# Mutating a nanobody against a RapZ C-terminal domain-containing protein

The target is a bacterial RapZ C-terminal domain-containing protein.

Target sequence: MAPSPVPDQNAMPETKSLTPATLQINILSFGHKHEPPGKTDLLFDVRFLPNPYYVPELKEKTGLDEAVATHALHHENGRQFLVHLFALLDFLLPEFARSGRNNLTIAVGCTGGQHRSVAVAEEIYRHLAKGKWQVQVVHRDIDR

Starting nanobody, numbered sequentially along the chain: EVQLVESGGGLVQAGGSLRLSCVASGITISNDELAWYRQPPGNERDWVATIDIGNTYYADSVKGRFTVSRDNAKNTLYLQMNSLEPEDTATYYCWDFMTEIWGQGTLVTVSS

All structures and binding outcomes here are computed predictions, not measurements.

## Trial 1

How does the G54F and Y57V variant stack up against the starting design, which is the first baseline?

It is roughly level in predicted binding, so neither mutation is kept. In CDR2, G54 only grazes target R47 and F48, whereas phenylalanine rests against both and against target D45. Valine gives up Y57's hydrogen bond to the target N51 backbone and its packing against target N51 and Y54.

Elsewhere, the salt bridge to target R116 passes from binder D52 to E33, and binder Y37 and W95 meet target Y54 and Y53, respectively. Binder T50 loses its hydrogen bond to target Y54, and binder I53 leaves target R47. The gains and losses may cancel.

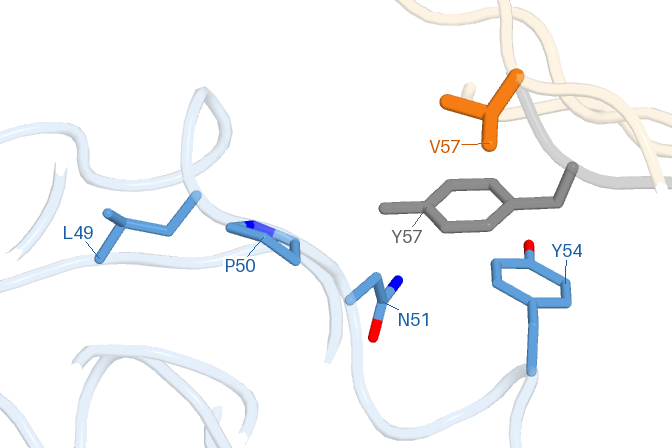
Y57V near target L49, P50, N51 and Y54, with the old side chain gray, the new one orange and target residues blue. Throughout, dashed lines are the polar contacts of just the one model drawn; the description keeps to bonds found in a majority of the models.

## Trial 2

Does N31D strengthen the binder's hold on the target?

No, predicted binding stays about where it was, and the baseline stands. N31 in CDR1 brushes target R47, while aspartate forms a backbone hydrogen bond to it. No salt bridge appears despite the opposite charges, which may be why little changes.

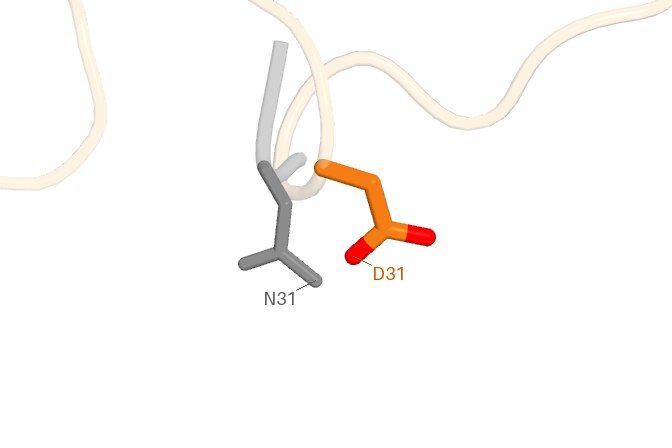
N31D, with no target residue close enough to be drawn.

## Trial 3

Are I53V and M98D together likely to make the binder stickier?

No, it is predicted to be less sticky, and both are dropped. In the baseline, I53 in CDR2 lies against target R47, and M98 in CDR3 against target H32 and K33. Both replacements are shorter and could lose that packing, but the variant has no reliable placement on the target to confirm this.

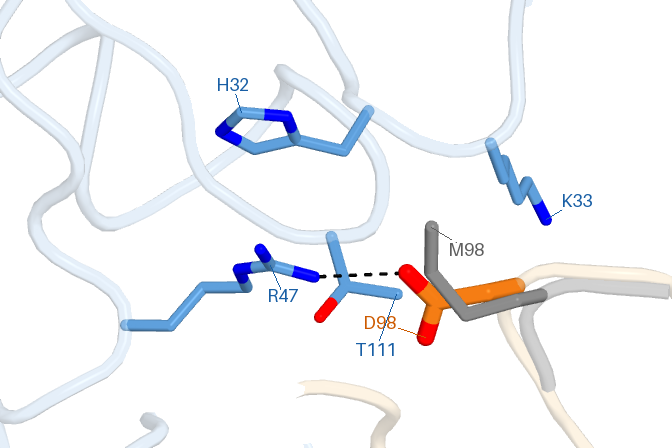
M98D with target H32, K33, R47 and T111.

## Trial 4

Does E33D leave binding better or worse than the baseline?

Worse, by prediction, so E33 stays. This CDR1 glutamate hydrogen-bonds to target N51, Y54 and T111 and also leans on that tyrosine. Aspartate retains only T111 as a partner. It has the same charge but is one carbon shorter, so reach appears to matter here.

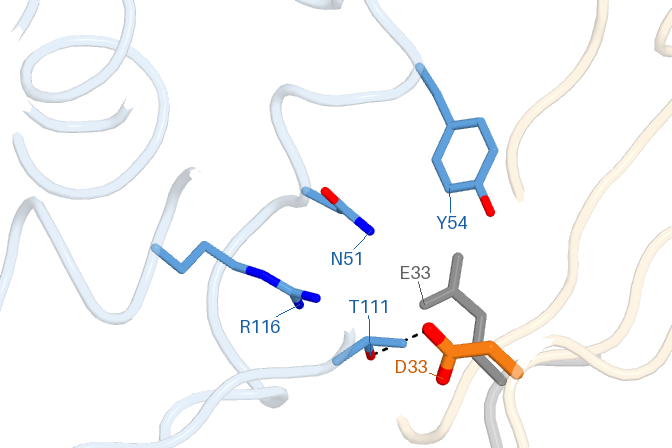
E33D with target N51, Y54, T111 and R116.

## Trial 5

Is E100Y a good idea or a bad idea for binding?

A bad one as modelled: binding drops sharply, and the mutation is discarded. E100 in CDR3 forms a salt bridge with target K33, which neutral tyrosine cannot do. The variant settles into no dependable binding position, possibly because that charge is gone.

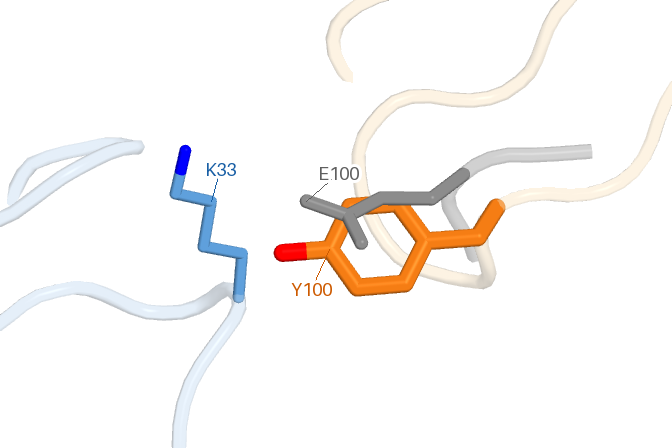
E100Y beside target K33.

## Trial 6

True or false: the T50L variant and the baseline bind about equally?

False. The variant is predicted to bind far worse, so T50 remains. This CDR2 threonine both touches and hydrogen-bonds to target Y54. Leucine has no hydroxyl and is larger, so it may crowd the tyrosine, although the modelled complex is too uncertain to show its contacts.

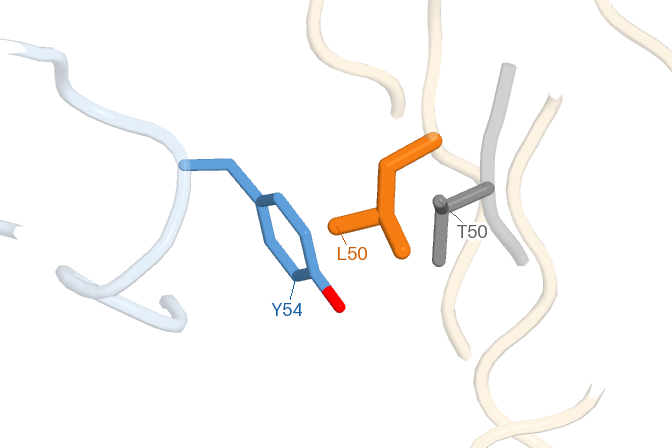
T50L beside target Y54.

## Trial 7

How does E100I compare with the baseline?

It falls far behind in predicted binding and is set aside. Isoleucine cannot replace E100's salt bridge to target K33, and no clear binding arrangement emerges. An aromatic and an aliphatic replacement fare alike, which suggests that negative charge is useful here.

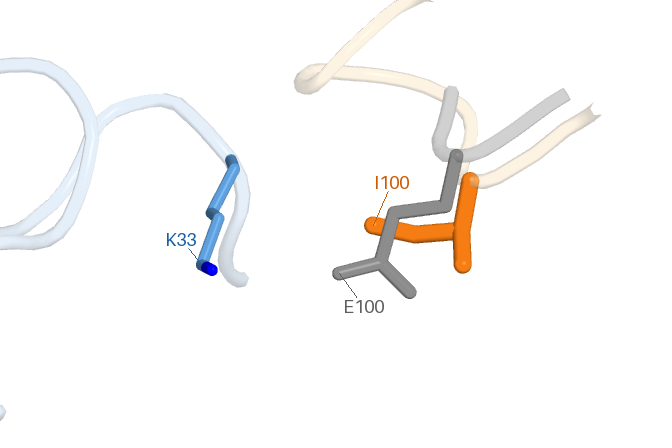
E100I beside target K33.

## Trial 8

Do E33H and G54P tighten the binder's grip?

No, predicted binding is much weaker, and neither is kept. Histidine removes the carboxylate that bonds to target N51, Y54 and T111. Proline stiffens CDR2 where glycine skims target R47 and F48. Either could be disruptive, and the variant yields no trustworthy contacts to tell them apart.

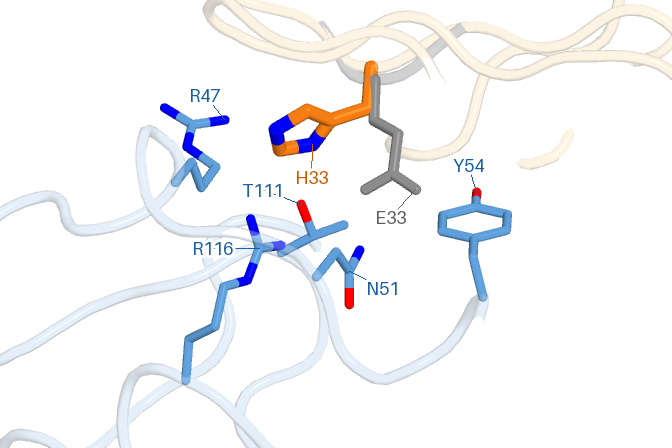
E33H, laid onto the earlier design's pose, with target R47, N51, Y54, T111 and R116.

## Trial 9

Is the binder likely to be stickier with N55P and E100D?

Yes, it is predicted to be stickier, and this variant becomes the baseline. In CDR2, N55 hydrogen-bonds to the backbone of target F48 and L49, whereas proline only brushes F48. Aspartate at binder position 100 keeps the negative charge, but the salt bridge to target K33 fades to a light touch.

The gains lie elsewhere. Binder E33 takes over the salt bridge to target R116 from binder D52. In CDR3, W95 settles against target Y53, and F97 gains a backbone hydrogen bond to target K33. Binder T50, however, loses its hydrogen bond to target Y54. The binder may be seating itself more favorably overall, though neither mutation can be credited alone.

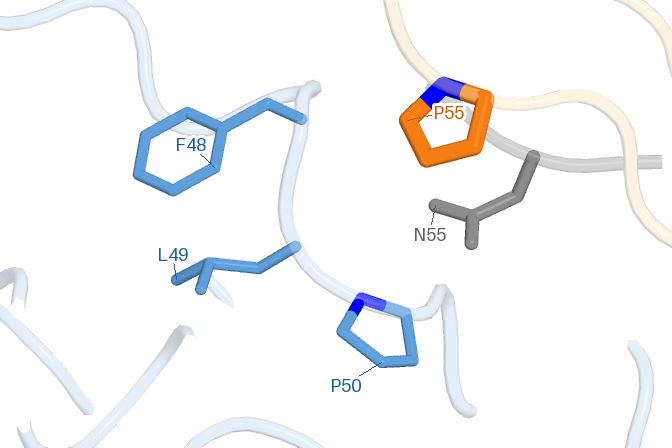
N55P with target F48, L49 and P50.

## Trial 10

Is binding better or worse with G54F and W95V?

Far worse in the prediction, so the baseline holds. Binder W95 lies against target Y53 and Y54, while binder G54 hardly reaches target F48. The variant cannot be placed with confidence. Losing tryptophan's broad ring is a plausible cause, but the added phenylalanine may contribute.

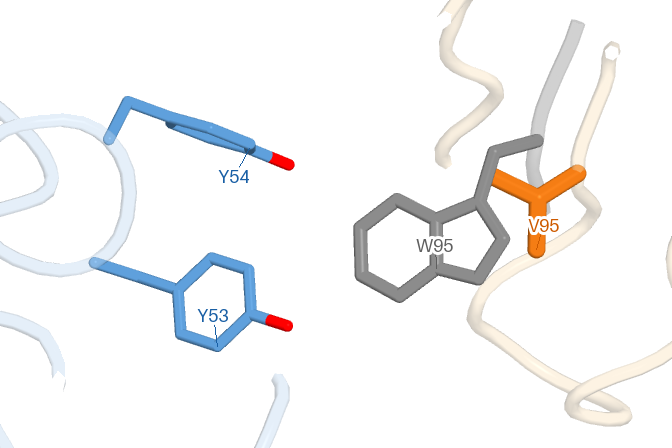
W95V with target Y53 and Y54.

## Trial 11

What about G54M: good or bad for binding?

Neither, really. Predicted binding holds steady, and glycine stays. Like glycine, methionine makes only glancing contact with target F48, so its longer side chain seems to find little to hold.

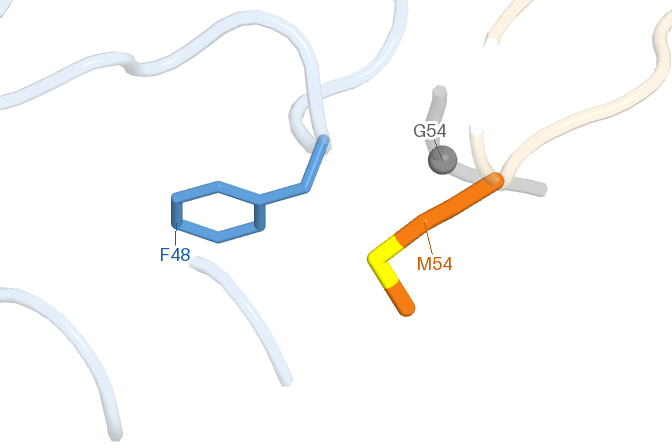
G54M beside target F48.

## Trial 12

Is it true that the G54F and F97W variant binds about as well as the baseline?

No, its computed binding is far worse, and both mutations are dropped. Binder F97 nestles against target K33, Y53 and T111 and has a backbone hydrogen bond to K33. Tryptophan may be too large for that space. However, G54F also adds bulk near target F48, and with no reliable complex the cause remains open.

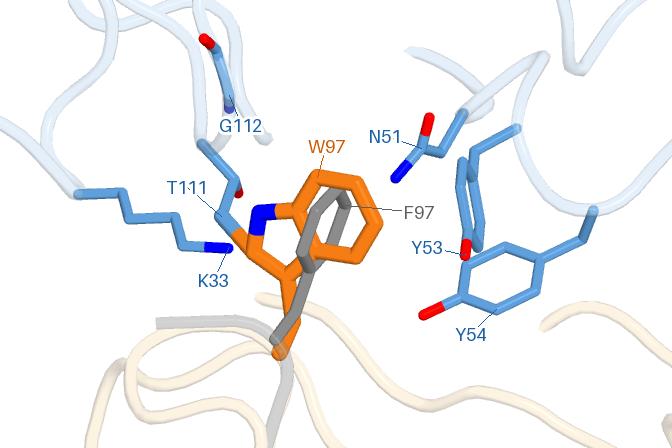
F97W with target K33, N51, Y53, Y54, T111 and G112.

## Trial 13

Where does Y57V alone stand against the baseline?

Far ahead in predicted binding, so it joins N55P and E100D in the new baseline. Before this mutation, binder Y57 rests only on target P50, without its original hydrogen bond to the target N51 backbone. Valine makes no lasting target contact, so the contacts do not explain the gain.

Removing a bulky ring may let the rest of the interface settle. The same mutation brings no net gain in trial 1, where it accompanies G54F and the tyrosine still has a hydrogen bond to lose, so its value appears to depend on context.

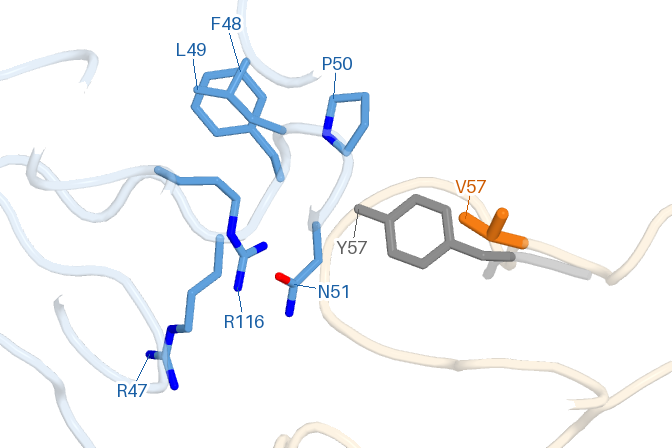
Y57V with target R47, F48, L49, P50, N51 and R116.

## Trial 14

Does I53L give the binder a stronger hold?

No, predicted binding weakens, and I53 stays. Both side chains sit against target R47, so the contacts show no clear cause. Isoleucine branches closer to the backbone, which may suit the shape of this loop better.

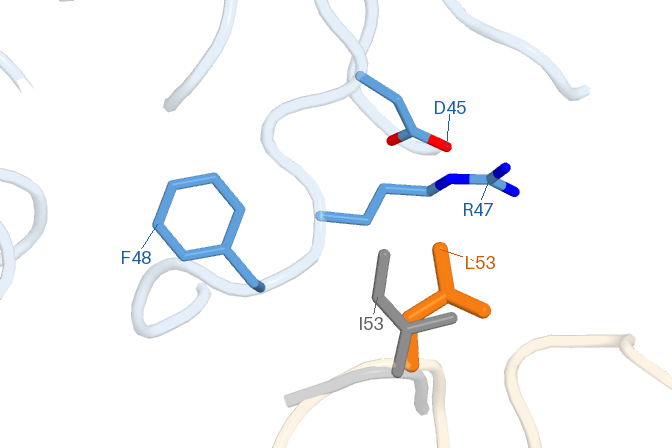
I53L with target D45, R47 and F48.

## Trial 15

Is A35P likely to make the binder stickier?

No, it is expected to be far less sticky, so A35 remains. At this CDR1 position, alanine and proline both touch target Y54. With proline, however, binder E33 loses its packing against target T111, and binder W95 loses target Y54. Proline's ring and missing backbone NH may distort the structure supporting these residues.

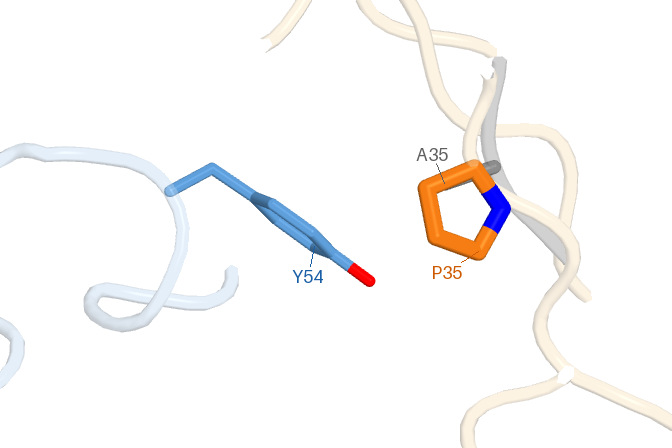
A35P beside target Y54.

## Trial 16

Do I53V and M98D leave the current baseline binding better or worse?

Worse, according to the prediction, as in trial 3, and neither is kept. Valine preserves I53's contact with target R47 and adds target F48. Aspartate trades M98's packing against target H32 and K33 for faint contact with target K33, R47 and T111. That lost packing is a plausible cause, though neither mutation is tested alone.

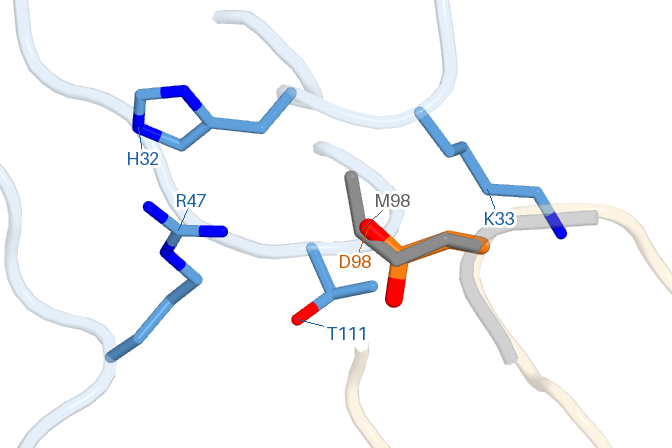
M98D with target H32, K33, R47 and T111.

## Which design comes out best?

The trial 13 design, carrying N55P, Y57V and E100D, comes out best. It is predicted to bind far better than the starting nanobody, and its interface is modelled with confidence.

Final sequence: EVQLVESGGGLVQAGGSLRLSCVASGITISNDELAWYRQPPGNERDWVATIDIGPTVYADSVKGRFTVSRDNAKNTLYLQMNSLEPEDTATYYCWDFMTDIWGQGTLVTVSS

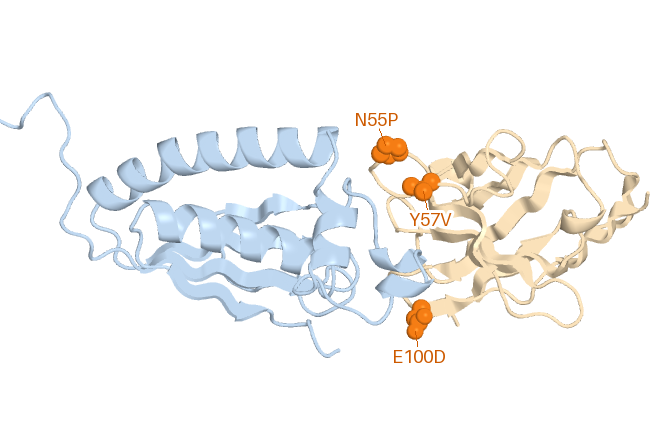
The final complex, with the target pale blue, the binder pale orange and the side chains of N55P, Y57V and E100D as orange spheres.

## What does this target want from a binder?

The predictions favor a snug pocket around target Y54, formed by small residues at binder A35 and T50 and aromatic ones at W95 and framework Y37 and W47. Beside it, they favor glutamate at binder position 33, long enough to hydrogen-bond to target N51, Y54 and T111 while pairing with target R116.

They also favor hydrophobic side chains nearby: binder F97 against target K33, Y53 and T111, binder M98 against target H32 and K33, and binder I53 against target R47. At the binder's periphery, the preferred combination is proline at 55, a compact valine at 57 and an acidic residue at 100. Changes at binder positions 31 and 54 show no predicted benefit.

The binder changes to avoid, on these predictions, are shortening E33, placing proline at 35 or leucine at 50 or 53, and replacing the acid at 100 with a hydrophobic residue. E33H, W95V, F97W and M98D also call for caution, though each is seen only alongside another mutation.